Scientist: A phenylalanine sits on one of the target's helices, amid small hydrophobic side chains and several aspartates. That is our site on this DUF982 domain-containing protein from Mesorhizobium, and the binder is a nanobody, numbered sequentially along its chain.

The target: MFGQDSSQILYPEDIDRLCAIFDAVCDRYRILPDSEAALDLAADLVRLFQSGMAGETALRIAAEARLTEPYRLAG

The starting nanobody: EVQLVESGGGTVQPGGSLRLSCEVSGTTFRIVSLGWDRQAPGKQRELVATINSRGSTTYADSVKGRFAISRDKDKNTVYLEMNNLKPEDTAVYYCDVLRLESGGTILYHSWGQGTQVTVSS

This is the structural model for those sequences.
């Protein structure tokens, strides 16, 4: 249990952290910056953070798992 | 460069309604998330509602069922419809924009100057 409400504000240090993860994942998986995939990844990272996942390693692992998920059926 | 123009704040009685709007203008970025934060005197700033590039919305538990966030893609404007307002909703409300710079992987976060919402009889 998190002991807080279900949302988290994005402070400047959080943005710096999310930006670093975003950049590293785009580089590793060769995601083009202007692609729809890049925008989707950024949106996914923010949603994960705001749902309570604040750890950098956890965020990176969760974001990468979504990229490699073999059963992505929703559009 | 981004510019944020907020409007719609004011004073209402308990049970009343207000509609906040924030017009976002600028070039060379795509909007990842639009939203509203609020801060009441003596309290920490809290996230109220967000809407992302895919139209997915989130709400703080304290406002679910009473507030509705929406956006107008033609004007790049985000709205917060606030219904059944309560004294505890009294706060300064800030437009919150997360953007992705075109051609890069740099995320920028910008806030508006805030608009006062006061709920009192």

Colleague: That is the target's Phe22, which the nanobody covers with CDR3. All the structures and effects here come from a prediction model, and real binding may differ.

Scientist: Would R54E/S56D/L98N hurt how the binder sticks?

Colleague: Yes, it's predicted to hurt badly. In CDR2, Arg54 forms a salt bridge with the target's Asp44 and Ser56 grazes its Arg47, while Leu98 in CDR3 rests on its Val46. The variant has no reliable pose. Acid facing acid is a plausible cause, but the mutations can't be separated.

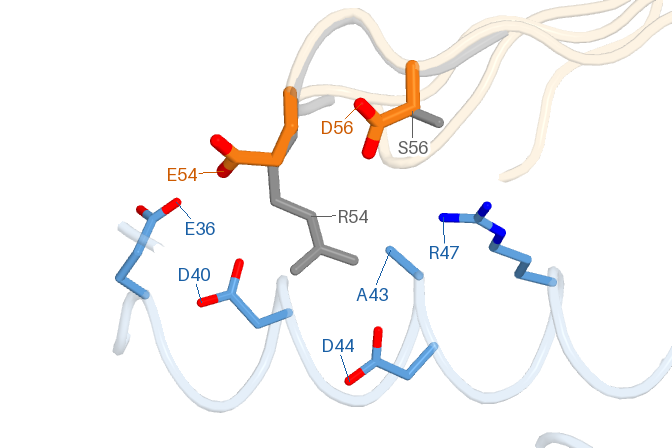
R54E/S56D laid onto the earlier pose near target Asp40, Asp44 and Arg47, with old side chains gray, new ones orange and target residues blue. Each close-up shows one of several predicted models, with close polar atoms joined by dashes; the text goes by what most predictions agree on, which may be fewer bonds.

Scientist: Should the R30W variant bind worse than the running best?

Colleague: Yes, far worse in the prediction, with no dependable pose. Arg30 in CDR1 hydrogen-bonds to the backbone of the target's Pro33, Asp34 and Ser35. Tryptophan presumably can't replace that spread of hydrogen-bond donors.

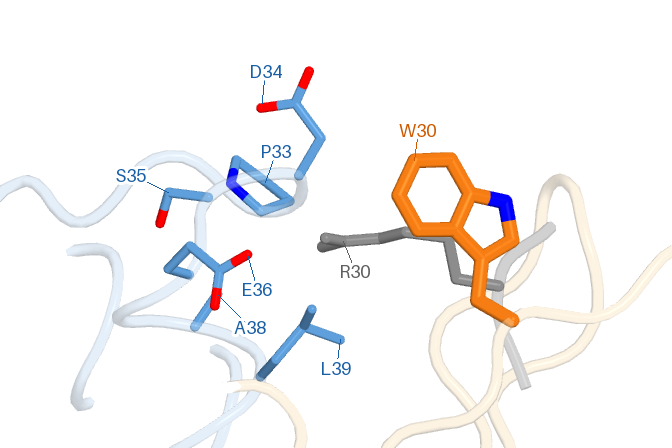
R30W beside target Pro33, Asp34 and Ser35.

Scientist: In what direction, if any, would H109Q move binding?

Colleague: Upward, the model says, making this the running best. His109 in CDR3 hydrogen-bonds to the backbone of the target's Leu10 and lies against Leu10 and Ile15; glutamine only brushes them. Elsewhere, the binder's Asn52 gains contact with the target's Ala43, though binder Asp61 nears target Asp5, a like charge. The local contacts don't explain the gain.

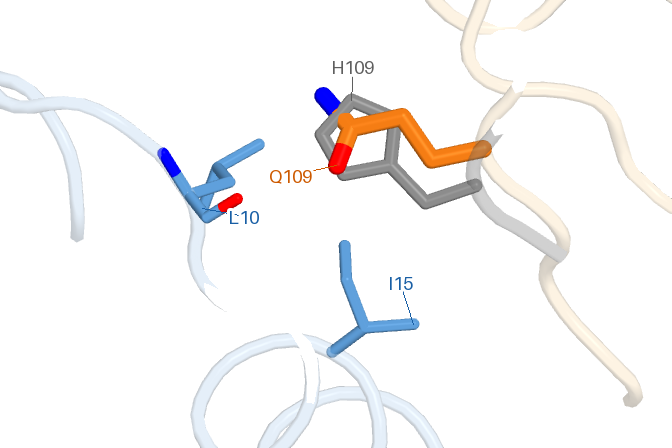
H109Q beside target Leu10 and Ile15.

Scientist: Would R30I/I31Y/L107G weaken the binder's hold?

Colleague: Yes, a large loss is expected, and the pose becomes uncertain. Isoleucine can't make Arg30's side-chain hydrogen bonds, and glycine removes the CDR3 side chain that rests on the target's Cys19. Ile31 in CDR1 only skims the target's Leu39. Any of the three could contribute.

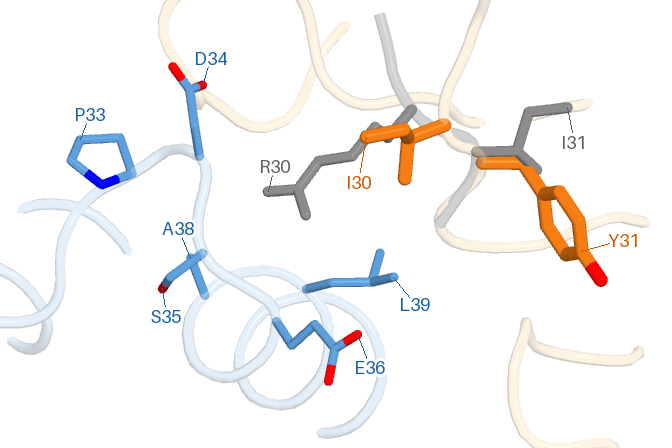
R30I/I31Y near target Pro33, Asp34, Ser35 and Leu39.

Scientist: We're deciding what to keep, so should S53G/L98F bind worse than the running best?

Colleague: Yes, it's modelled as worse, with no trustworthy pose. Ser53 in CDR2 touches the target's Leu39, and Leu98 its Val46. Glycine may give up packing, or phenylalanine may crowd the leucine's space.

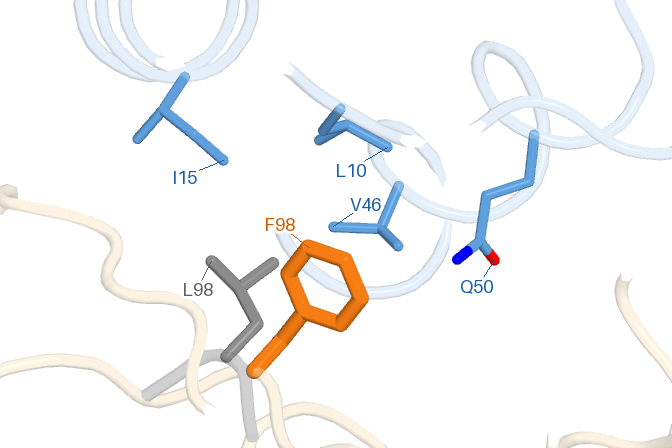
L98F among target Leu10, Ile15, Val46 and Gln50.

Scientist: Which way would T105L move binding?

Colleague: Sharply downward, by the prediction, and no pose is convincing. Thr105 in CDR3 nestles among the target's Phe22, Asp23, Cys26 and Pro33, hydrogen-bonding to Asp23. Leucine lacks the hydroxyl and reaches farther, so it may fit this spot poorly.

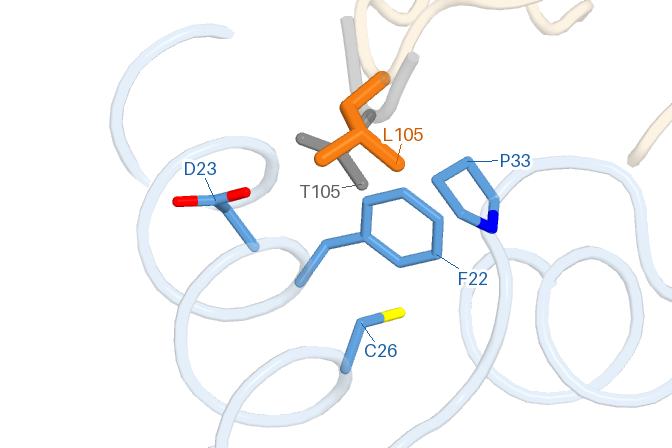
T105L among target Phe22, Asp23, Cys26 and Pro33.

Scientist: Would R30G/G104L hurt?

Colleague: Yes, it's predicted to hurt, leaving the binder without a settled pose. Arg30's hydrogen bonds are again unavailable, consistent with the other replacements there. But leucine also adds bulk to CDR3, where Gly104 grazes the target's Pro33, so the blame may be shared.

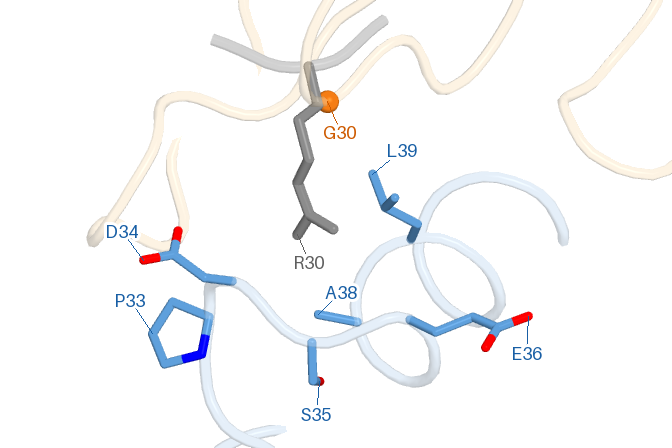
R30G beside target Pro33, Asp34 and Ser35.

Scientist: Should V32G/T58I bind worse than the running best?

Colleague: No, it's computed to be about the same, and isn't kept. Val32 in CDR1 covers the target's Ala42 and Ala43, whereas glycine makes only faint contacts. In CDR2, Thr58 skims the target's Arg47, while isoleucine leans on its Arg47, Leu48 and Arg66. Loss and gain may offset each other, but the binder also sits differently.

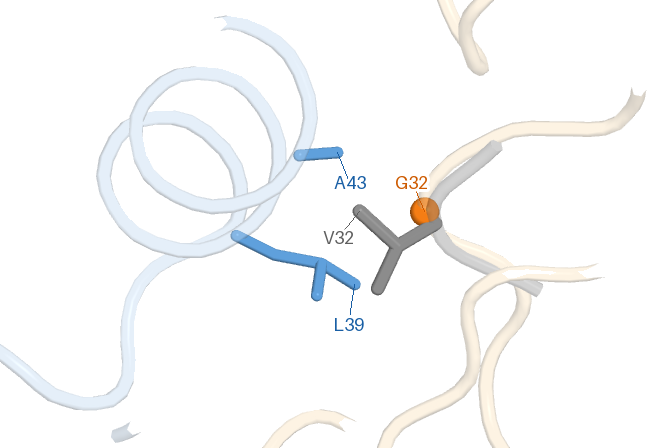
V32G near target Leu39 and Ala43, with the old binder laid onto the new pose.

Scientist: Where would T28I/Q109S take binding?

Colleague: Downward in the model, with the pose in doubt. Thr28 in CDR1 has no lasting target contact, and Gln109 only brushes the target's Leu10 and Ile15. Serine may be too short to reach them, but such light contacts explain little.

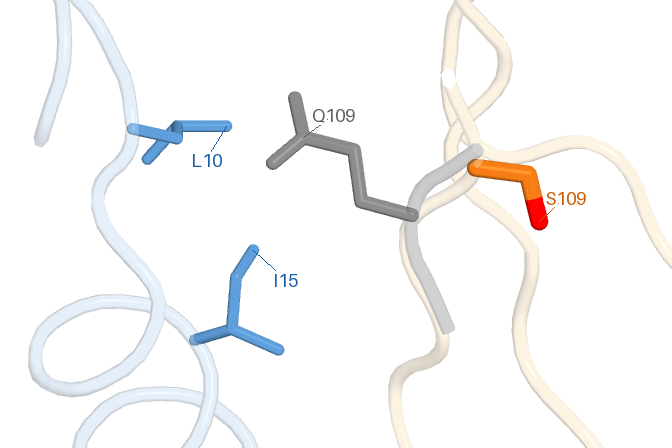
Q109S laid onto the earlier pose beside target Leu10 and Ile15.

Scientist: Would F29G/G104T hurt how the binder sticks?

Colleague: No, it should help, actually, and the predicted gain makes it the running best. Position 29 in CDR1 makes no consistent contact either way, and Thr104 grazes the target's Pro33 as glycine does. The binder's framework Leu47 newly meets the target's Gln50. An indirect effect through loop shape is possible.

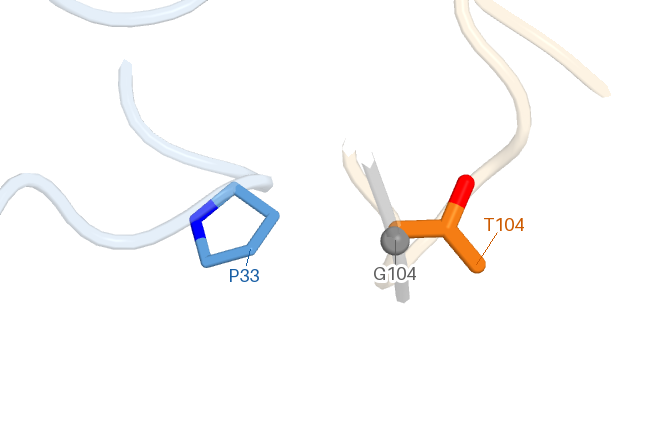
G104T beside target Pro33.

Scientist: Should R99E/S102N/Y108I bind worse than the running best?

Colleague: No, it's expected to bind better, so all three CDR3 mutations carry forward. Positions 99 and 108 have no steady hold on the target before or after, and Asn102 just touches the target's Asp34, as serine does. The contacts don't account for the improvement.

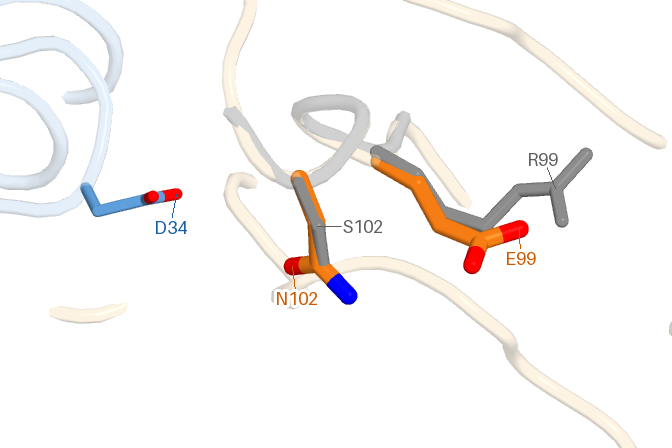
S102N and R99E, shown with target Asp34.

Scientist: In what direction would T50S/S56G move binding?

Colleague: Upward, as predicted, giving a new running best. In CDR2, Thr50 rests against the target's Gln50, whereas serine hydrogen-bonds to it. Gly56 touches the target's Arg47 less than serine does, while the binder's Arg54 gains packing on the target's Ala43 and Asp44. Smaller residues may let this loop settle closer, though neither mutation is tested alone.

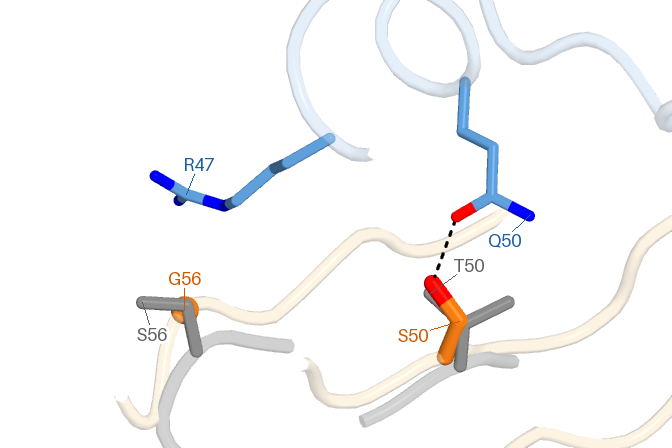
T50S/S56G beside target Arg47 and Gln50.

Scientist: Would G56E/L100E/N102K hurt?

Colleague: Yes, it's predicted to hurt greatly, and the pose changes. Leu100 in CDR3 fits against the target's Phe22, Ala38 and Leu39; glutamate keeps only Leu39. Glu56 reaches the target's Arg66 but also nears its Asp44, and Lys102 loses the light touch on its Asp34. Charge on a hydrophobic patch and repulsion between acids could both matter.

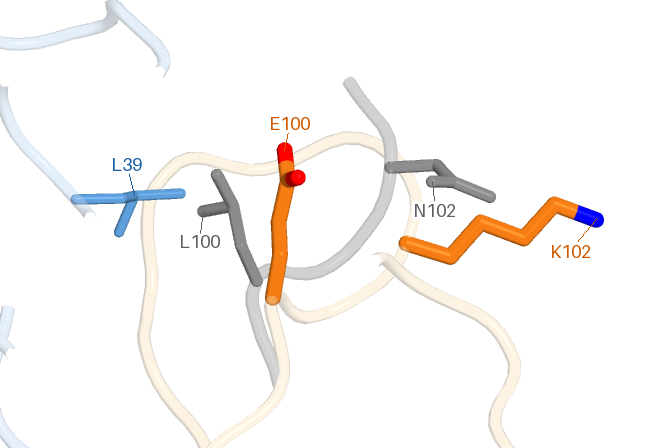
L100E/N102K with target Leu39, the old binder laid onto the new pose.

Scientist: Should L100W bind worse than the running best?

Colleague: Yes, far worse by the model's estimate. The binder adopts another pose, with tryptophan on the target's Leu39 but off Phe22 and Ala38. Being hydrophobic is apparently not enough; the patch seems to suit leucine's size and shape.

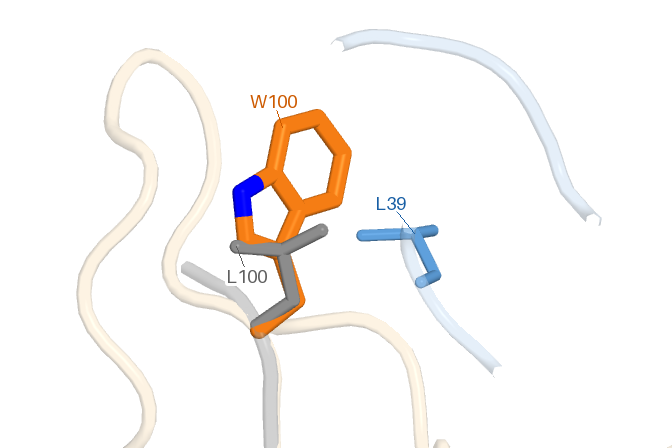
L100W beside target Leu39, with the old binder laid onto the new pose.

Scientist: Which way would L107P shift binding?

Colleague: Steeply downward, according to the prediction. Leu107 lies against the target's Cys19, while proline, in a different pose, merely grazes the target's N-terminus. Proline shortens the side chain and constrains the backbone, so both packing and CDR3 shape may suffer.

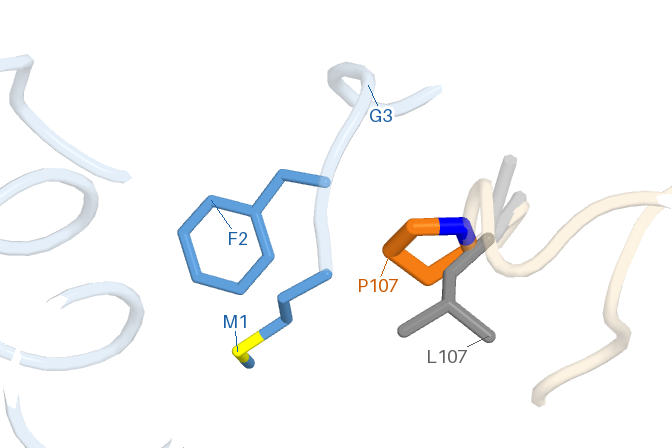
L107P near target Met1, Phe2 and Gly3, with the old binder laid onto the new pose.

Scientist: Would Y59L weaken the interaction?

Colleague: No, the model suggests no real effect, and the running best stands. Tyr59 in CDR2 only skims the target's Ser7, and leucine makes no lasting contact. There is probably little to lose at this edge.

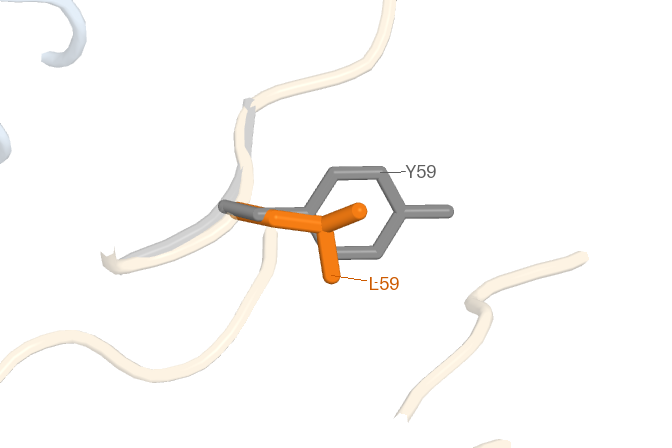
Y59L, with no target residue close enough to be drawn.

Scientist: Should G56F/T105G bind worse than the running best?

Colleague: Yes, it's predicted to be much worse. Gly105 loses all of threonine's contacts around the target's Phe22. Phe56 leans on the target's Arg66 and Glu69, the pose shifts, and the binder's framework Asp37 and Leu47 both come off the target's Ile9. An emptied pocket and added CDR2 bulk may each contribute.

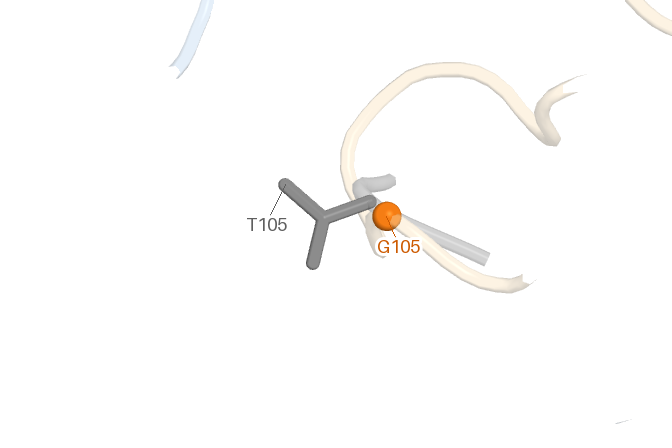
T105G, with the old binder laid onto the new pose and no target residue close enough to be drawn.

Scientist: In what direction, if any, would Y59S/T105V move binding?

Colleague: Neither; predicted binding stays put, and the variant isn't kept. Ser59 brushes the target's Ser7 as tyrosine does. Val105 stays against the target's Phe22 and Asp23, but loses the hydrogen bond and the contacts with Cys26 and Pro33. Valine resembles threonine in shape, unlike leucine or glycine, which suggests that fit matters more than the hydroxyl.

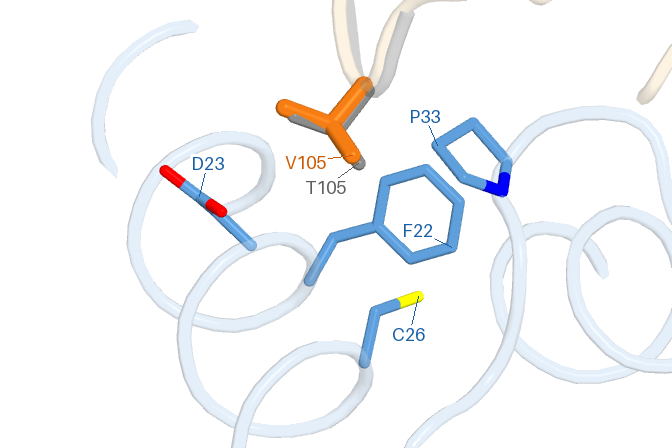
T105V among target Phe22, Asp23, Cys26 and Pro33.

Scientist: Which design comes out best overall?

Colleague: The one carrying F29G/T50S/S56G/R99E/S102N/G104T/Y108I/H109Q. It's predicted to bind far better than the start, with a confidently modelled interface.

Its sequence: EVQLVESGGGTVQPGGSLRLSCEVSGTTGRIVSLGWDRQAPGKQRELVASINSRGGTTYADSVKGRFAISRDKDKNTVYLEMNNLKPEDTAVYYCDVLELENGTTILIQSWGQGTQVTVSS

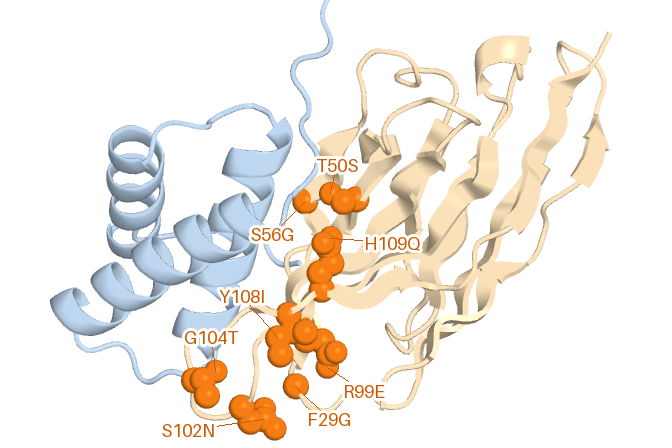
The final complex, with the target pale blue, the binder pale orange and side chains that differ from the start as orange spheres.

Scientist: So what does this target want from a binder?

Colleague: The predictions favor closely fitted CDR3 side chains: leucine at 100 against the target's Phe22, Ala38 and Leu39, leucine at 107 against its Cys19, and a small branched residue at 105, threonine or perhaps valine. They also favor arginine at 30, bonding to the target's backbone from Pro33 to Ser35.

With less certainty, since these change only in combination, they favor Arg54 facing the target's Asp40 and Asp44, Leu98 on its Val46, and small residues at 50 and 56, with Ser50 bonding to the target's Gln50. Glutamine is preferred over histidine at 109, and position 59 looks tolerant.

The predictions disfavor replacing Arg30, extra bulk at 100 or 105, proline at 107, and probably acidic side chains facing the target's aspartates or its hydrophobic patch.